The target was the flagellar biosynthesis regulatory protein FlaF from Rhodobacterales.

Target sequence: MTMQNLARTAYSQPLAPSRSPRSLEYDLLARASQCLRLGWEHRSSNFASLARALQDNNALWATLAADVAEQGNGLPAPLRANLFYLYEFTQHHSRRVLSGDAGVDVLIDINTSVMRGLRGEPGGCG

Starting nanobody sequence: QLQLVESGGGLVQAGGSMRLSCAASGFVRIIIMGWHRQAPGKQRELVAKILEDLPEYDDSVKGRFTISRDNTKNTVYLQMNSLKVEDTAVYYCAALYLSGFNFKLYWGQGTQVTVSS

Modelled complex:
């Protein structure tokens, strides 16, 4: 069974009612973040992998931003309010990474912050 | 805690120039900074924003206003040239920033810009 078939099997389990669209976004953000980290780590020997990770992260964010106007997209309201700005930033920062002017850390931090918001984890007292 | 300190407003004749400043203080990661304005009886509207080093402008101010960033500080500037009476408004600095695991949009107190004919 290939990794694609395992992912397809996970998505085709509609009888798991605790599986929500937010759980899907969490998994996609986690995968995008891992690919960014690995692509950055190996950028001197495999720049194409970094470029692909950036492209995939941008595509995920384009999907999230496109959903901001849709009612009932399953994302918490405070997160939805900022998604368009985060998408714009992610697009621009990725171009800076490709140009050699920036690293991926802020992209990973943004994804991680959104992931924690999706789980509803209590933040530390500020 | 984020704090935004705006400065530079006041009264200016039409055709004149003015520079607004917005300094951000606090130990936070700022994602986007920019300027909005609200004229009497109107809704608050975007004037300009800057994504790291990339400026973006409302069409009504393109070619007359320039947003810039001090690379050594968390400070943005709005240089306003060829000012028109229609530019009269309260100008608000805004910043989207990351605090812990939450993104927040914070607004300054506003500074009045009045353009007289």
């Amino acid at each position: 069974m290939t990794m694609q078939n395992l992912a397809r099997t996970a998505y085709s389990q509609p009888l798991a009612p605790s599986r929500s669209p937010r759980s899907l976004e969490y998994d996609l953000l986690a995968r995008a973040s891992q690919c960014l980290r690995l692509g950055w780590e190996h950028r001197s020997s495999n720049f194409a992998s970094l470029a692909r990770a950036l492209q995939d992260n941008n595509a995920l964010w384009a999907t999230l931003a496109a959903d901001v106007a849709e009612q009932g997209n399953g994302l918490p309201a405070p997160l939805r309010a900022n998604l368009f700005y985060l998408y714009e930033f992610t697009q621009h920062h990725s171009r800076r990474v490709l140009s050699g002017d920036a690293g991926v850390d802020v992209l990973i931090d943004i994804n991680t912050s959104v992931m924690r918001g999706l789980r509803g984890e209590p933040g530390g007292c500020g | 805690q984020l704090q935004l300190v705006e400065s530079g407003g006041g009264l200016v004749q039409a055709g004149g120039s003015m520079r607004l400043s917005c300094a951000a203080s606090g130990f936070v990661r700022i994602i986007i900074m920019g300027w909005h304005r609200q004229a009497p009886g109107k809704q608050r509207e975007l004037v300009a924003k800057i994504l790291e080093d990339l400026p973006e402008y409302d069409d009504s101010v393109k070619g007359r206003f320039t947003i810039s960033r001090d690379n050594t500080k968390n400070t943005v500037y709005l240089q306003m040239n060829s000012l028109k009476v229609e530019d009269t408004a309260v100008y608000y600095c805004a910043a989207l920033y990351l605090s812990g695991f939450n993104f927040k949009l914070y607004w300054g107190q506003g500074t009045q810009v009045t353009v007289s004919s």

All structures and binding effects were computed rather than measured, and they may be mistaken.

The first variant carried F101G in the binder's CDR3, where the phenylalanine had rested against target R116. The substitution was predicted to be neutral for binding. Glycine formed backbone hydrogen bonds with target S113 and R116, which may have offset the loss of the ring. The starting design remained the parent, the best design so far and the basis for the next variant.

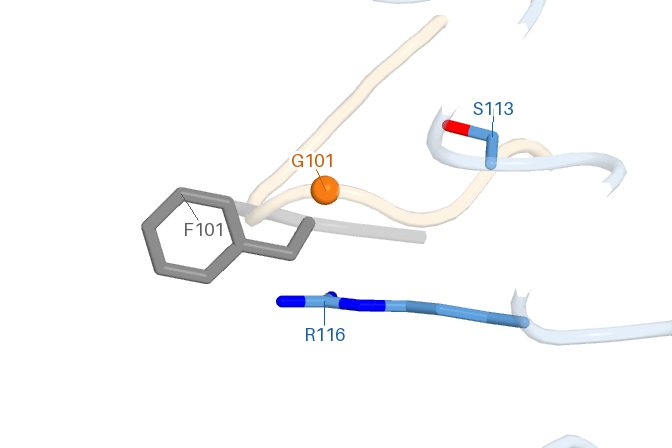
F101G near target S113 and R116, with the old binder laid onto the new pose, the old side chain in gray, the new residue in orange and target residues in blue. Only one of the repeated predictions is pictured each time, with dashes for its possible hydrogen bonds; some don't hold up in repeat predictions, and the text doesn't count them.

In R29L/L105I, one substitution replaced a CDR1 arginine that formed a salt bridge with target D109, and the other a CDR3 leucine that grazed target N82 and Y85. With both made, the binder was expected to bind worse. It could not be placed reliably on the target, so no new contacts explained the result, and neither substitution could be singled out. The parent was kept.

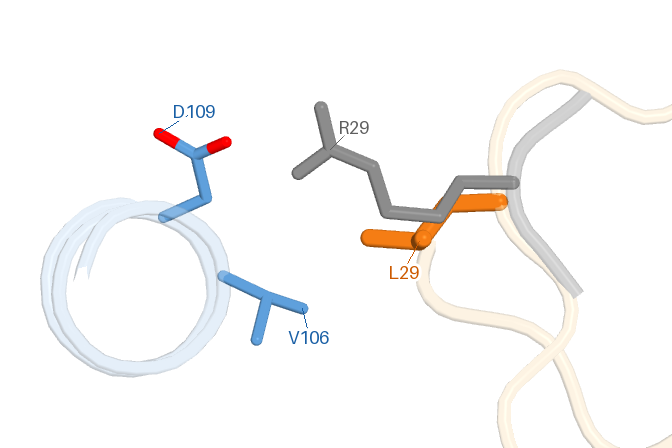
R29L near target V106 and D109, with the variant laid onto the parent's pose.

R29N/D53N exchanged two charged binder residues for neutral amides. R29 had paired with target D109, while D53 in CDR2 had hydrogen-bonded to target H92. Relative to the parent, the predicted outcome was a large loss. No dependable pose emerged. Asparagine may have been a poorer partner than aspartate for the histidine, although its effect could not be separated from the change at position 29.

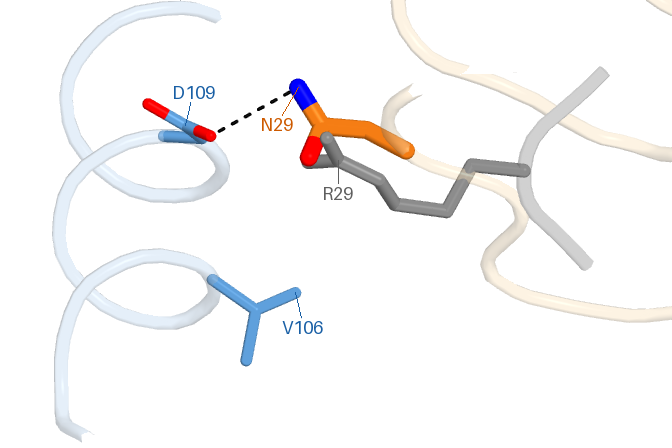
R29N with target V106 and D109.

E52M/F103V altered two loops of the same parent. In CDR2, E52 lay against target F89, H92, H93 and R96, with a hydrogen bond to H93 and a salt bridge to R96. In CDR3, F103 contacted target L86, I110 and S113 and made a backbone hydrogen bond to N82. Once these substitutions were made, the modelled interaction was undermined, and the pose became uncertain. Methionine lacks glutamate's charge and valine has much less reach than phenylalanine, so either could have contributed.

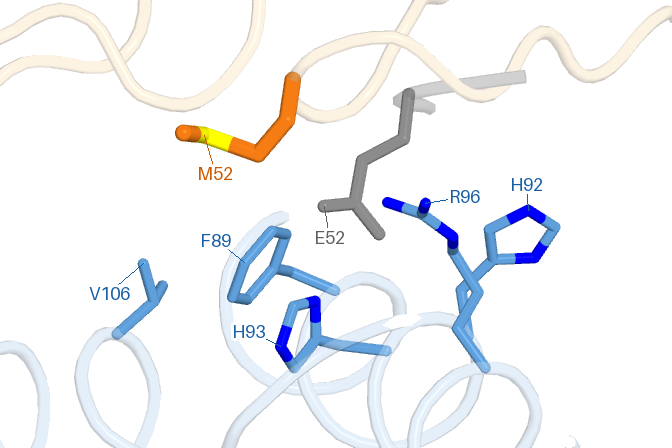
E52M with target F89, H92, H93, R96 and V106.

E52D alone shortened the binder side chain that bonded to target H93 and R96, while keeping its charge. The prediction was for worse binding. Although the complex was too uncertain to show new contacts, the result suggested that the carboxylate needed the full length of glutamate to reach its partners. E52 was retained.

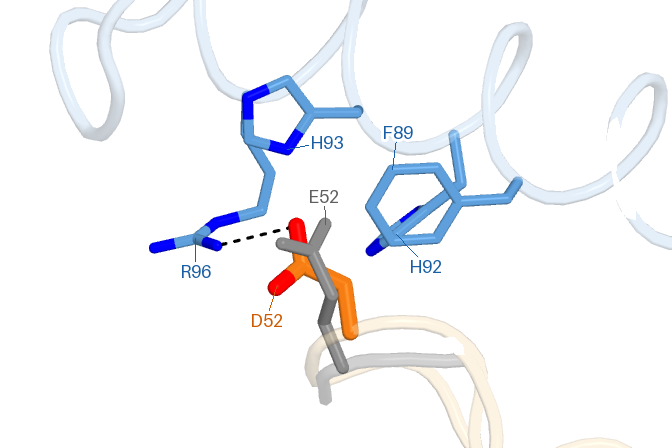
E52D with target F89, H92, H93 and R96.

R29N/L96K replaced the arginine paired with target D109 and a CDR3 leucine that sat against target N82 and Y85. The combination was computed to be unfavorable for binding. The variant had no well-defined placement and was set aside. Burying a charged lysine where leucine had been may have been costly, but R29N could also have been responsible.

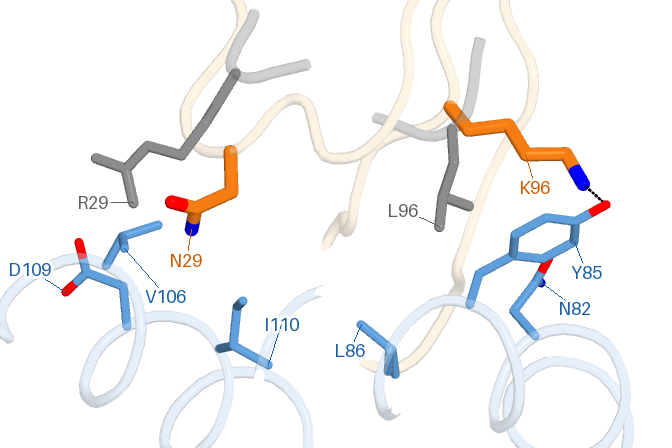
R29N/L96K with target N82, Y85, L86, V106, D109 and I110.

L51Y/L54Q changed two CDR2 leucines. L51 had contacted target E88 and F89 and made a backbone hydrogen bond to H92, the residue against which L54 also leaned. With these substitutions, the binder was predicted to bind less well than the parent. Its position on the target was unresolved. Crowding by the larger tyrosine and loss of nonpolar contact with the change to glutamine were both plausible causes, and neither substitution was kept.

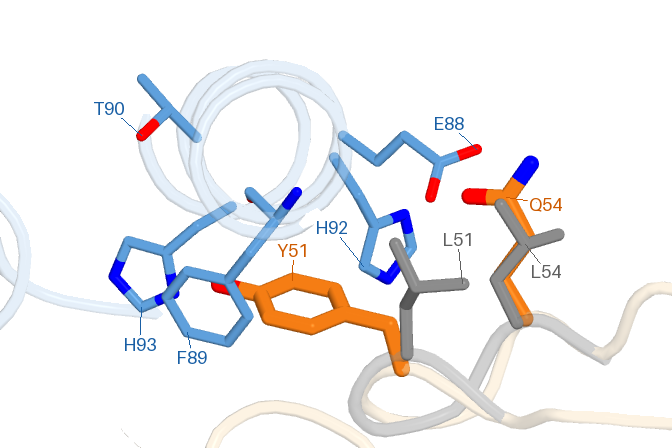
L51Y/L54Q near target E88, F89, T90, H92 and H93, with the variant laid onto the parent's pose.

F101G/F103L removed both CDR3 phenylalanines, the first from beside target R116 and the second from its contacts with target N82, L86, I110 and S113. The predicted outcome against the parent was a gain. L103 nestled against target L79, L86 and S113 and made a backbone hydrogen bond to S113. Binder G100 and G101 formed backbone hydrogen bonds with target R116, while binder N102 met target G123 and hydrogen-bonded to its backbone.

Because F101G alone had been neutral, the gain appeared to require F103L, either by itself or together with the glycine. A less bulky, more flexible loop probably settled closer to the target helix while keeping a hydrophobic anchor. This variant became the parent.

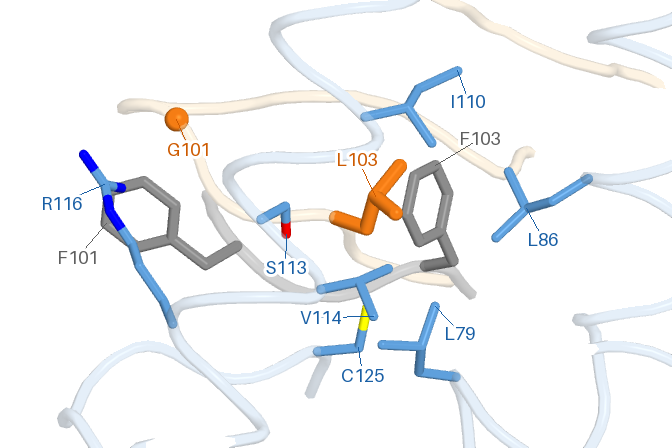
F101G/F103L with target L79, L86, I110, S113, V114, R116 and C125.

I31Q/L103V replaced a CDR1 isoleucine that touched target F89 and I110, along with the new leucine beside target L79, L86 and S113. The modelled interaction was severely undermined, and no reliable pose was found. A polar amide at position 31 and a shorter side chain at 103 could each have weakened contact with this largely hydrophobic surface. The parent stood.

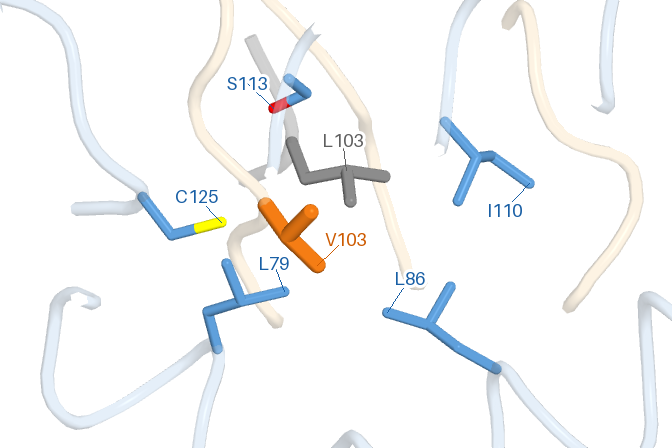
L103V near target L79, L86, I110, S113 and C125, with the variant laid onto the parent's pose.

R29L was next made alone, in a parent whose arginine touched target V106 and formed a salt bridge with D109. The prediction was for essentially no difference. Leucine lay against target D109 and I110, and the pose shifted. Binder I31, L96 and L98 gained contacts with target L86, Y85 and I110, respectively. Binder K49 lost its contact with target Y85 and its salt bridge to E88, while binder E56 moved away from the like charge of E88. These changes apparently balanced, suggesting that the salt bridge from R29 was dispensable here. The parent was unchanged.

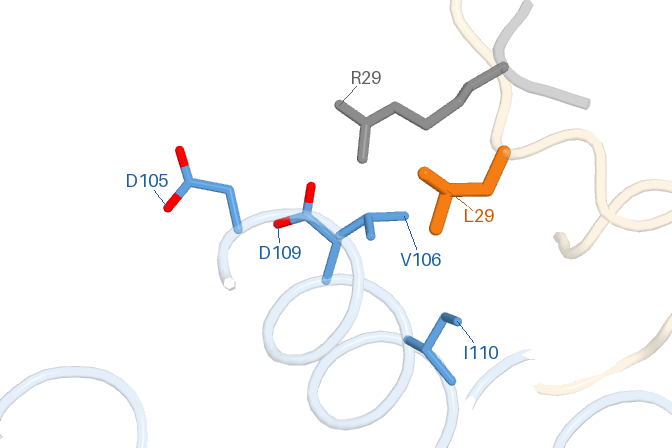
R29L with target D105, V106, D109 and I110.

I31L/K104Y changed the isoleucine beside target F89 and I110 and a CDR3 lysine that only brushed target C125 and G126. The pair was predicted to be favorable for binding. L31 kept the same partners, Y104 made no consistent target contact, and binder N102 lost its hydrogen bond to target G123. These contacts did not explain the gain. Leucine may have fitted the hydrophobic surface better, or tyrosine may have influenced the loop. Both were carried forward in the new parent.

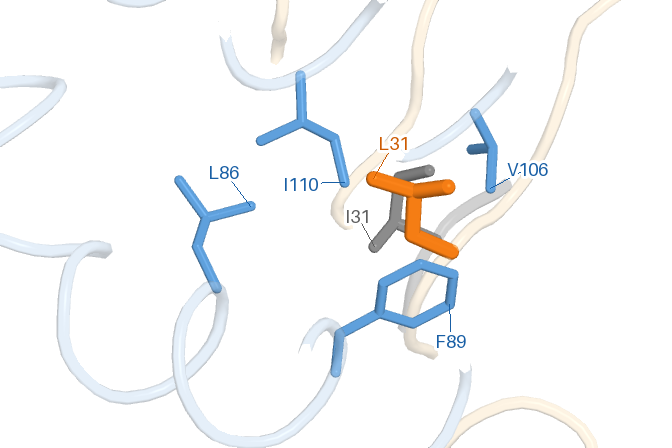
I31L with target L86, F89, V106 and I110.

L98V shortened a CDR3 side chain that rested on target D109. With this substitution, the binder was expected to bind worse. Valine made no steady contact with the target, although binder G101 gained a backbone hydrogen bond to target S113. The longer leucine was probably needed to span the gap, and it was retained.

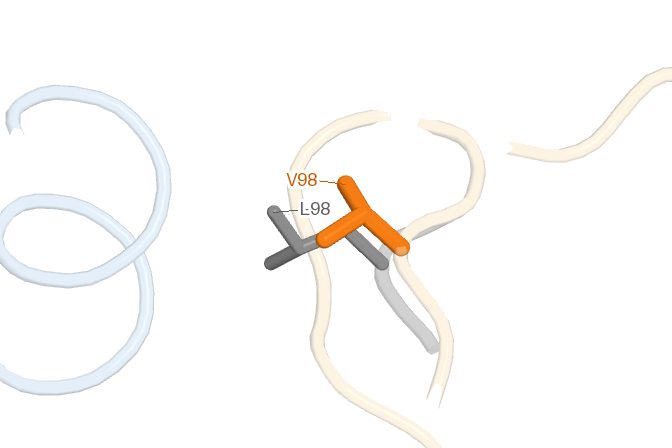
L98V, with the old binder laid onto the new pose and no target residue close enough to be drawn.

L54F put an aromatic ring in place of the CDR2 leucine next to target H92. Compared with the parent, the computed outcome was a loss. Phenylalanine still lay against H92, so the contacts offered no clear cause, though the flat, rigid ring may have fitted less comfortably. L54 stayed.

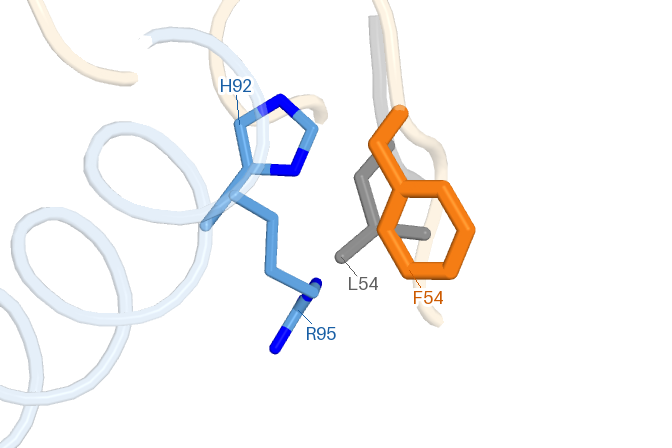
L54F with target H92 and R95.

L54V/G101S changed that same leucine beside target H92 and the glycine whose backbone bonded to target R116. Once both were made, the predicted interaction was weakened. V54 scarcely reached H92, which now also contacted the binder's L51. S101 hydrogen-bonded to target D109 and touched T112, but the bond to R116 was gone. Reduced reach at position 54, a rearranged CDR3, or both could have accounted for the loss, and the parent was kept.

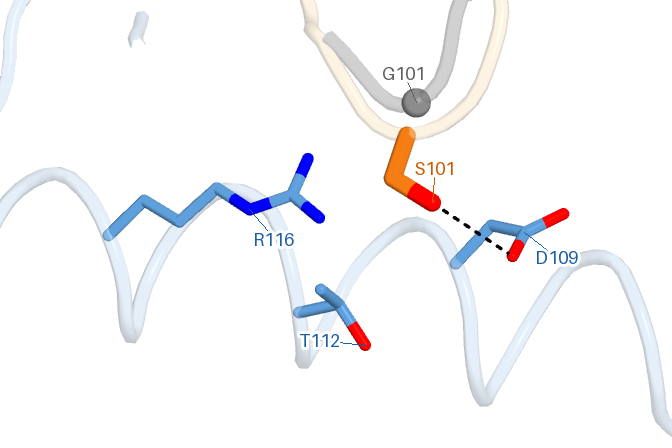
G101S with target D109, T112 and R116.

L105V trimmed a CDR3 leucine that made only glancing contact with target N82. The prediction was for better binding. Valine touched N82 just as lightly, leaving the gain unexplained by contacts. Its smaller size may have helped the loop adopt a suitable shape. Branching near the backbone was a less certain explanation, since isoleucine shares that feature and had fared worse in R29L/L105I. The valine variant became the parent.

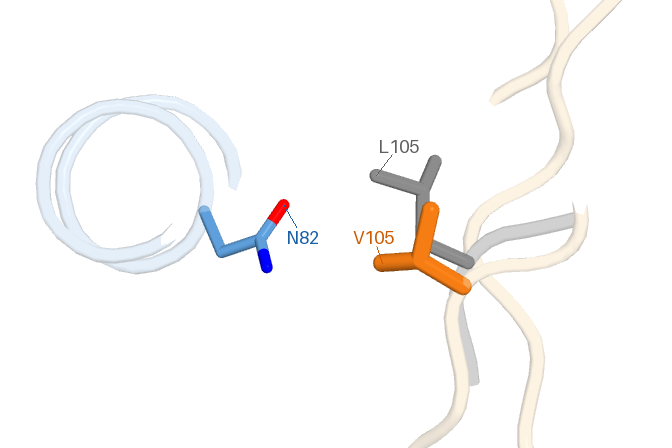
L105V with target N82.

E52L/N102I made two polar binder positions hydrophobic. E52 had lain against target F89 and H92 and bonded to H93 and R96, whereas N102 had only skimmed target S113 and R116. The pair was predicted to be strongly unfavorable for binding, and the variant could not be positioned with confidence. Loss of the glutamate's polar bonds was a likely cause, consistent with the other variants at position 52, although N102I may have added to it. Neither substitution was kept.

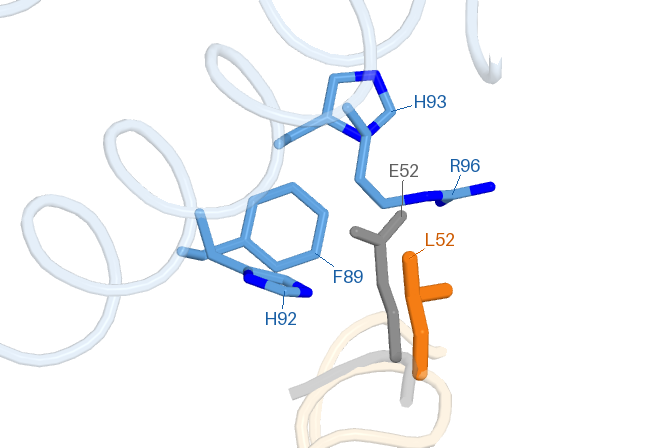
E52L near target F89, H92, H93 and R96, with the variant laid onto the parent's pose.

The best design overall carried I31L/F101G/F103L/K104Y/L105V. It was predicted to bind far better than the starting design, and its interface was modelled with moderate confidence.

Final sequence: QLQLVESGGGLVQAGGSMRLSCAASGFVRILIMGWHRQAPGKQRELVAKILEDLPEYDDSVKGRFTISRDNTKNTVYLQMNSLKVEDTAVYYCAALYLSGGNLYVYWGQGTQVTVSS

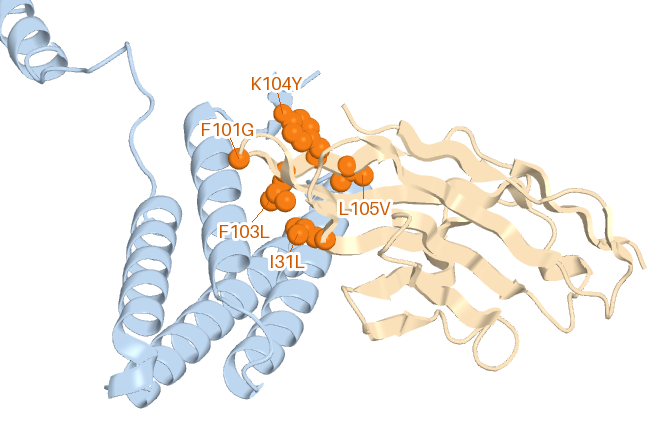
The whole final complex, with the target in pale blue, the binder in pale orange and the side chains that differ from the start as orange spheres.

On this helical face of FlaF, the predictions favored aliphatic side chains of sufficient reach alongside a precisely placed charge. Binder L31, I32, L51, L96 and L103 covered the surface formed by target Y85, L86, F89 and I110. Glutamate at binder position 52 engaged target H93 and R96, and nearby, binder D53 bonded to target H92 and binder K49 paired with target E88. Leucine was preferred at position 54, against target H92, and at 98, against target D109. In CDR3, glycine at 101 together with leucine at 103 supported backbone hydrogen bonds to target R116 and S113, and valine was favored at 105. Y104 was favored only as part of a pair with L31, while position 29 accepted either arginine or, in a later parent, leucine.

The predictions argued most directly against shortening binder E52 or L98 and against phenylalanine at 54. Evidence from paired substitutions, which was less specific, also discouraged removing the charge at 52, placing valine at 54 or 103, and introducing asparagine at 29 or 53, serine at 101, or more polar side chains at the hydrophobic positions 31, 51, 54 and 96.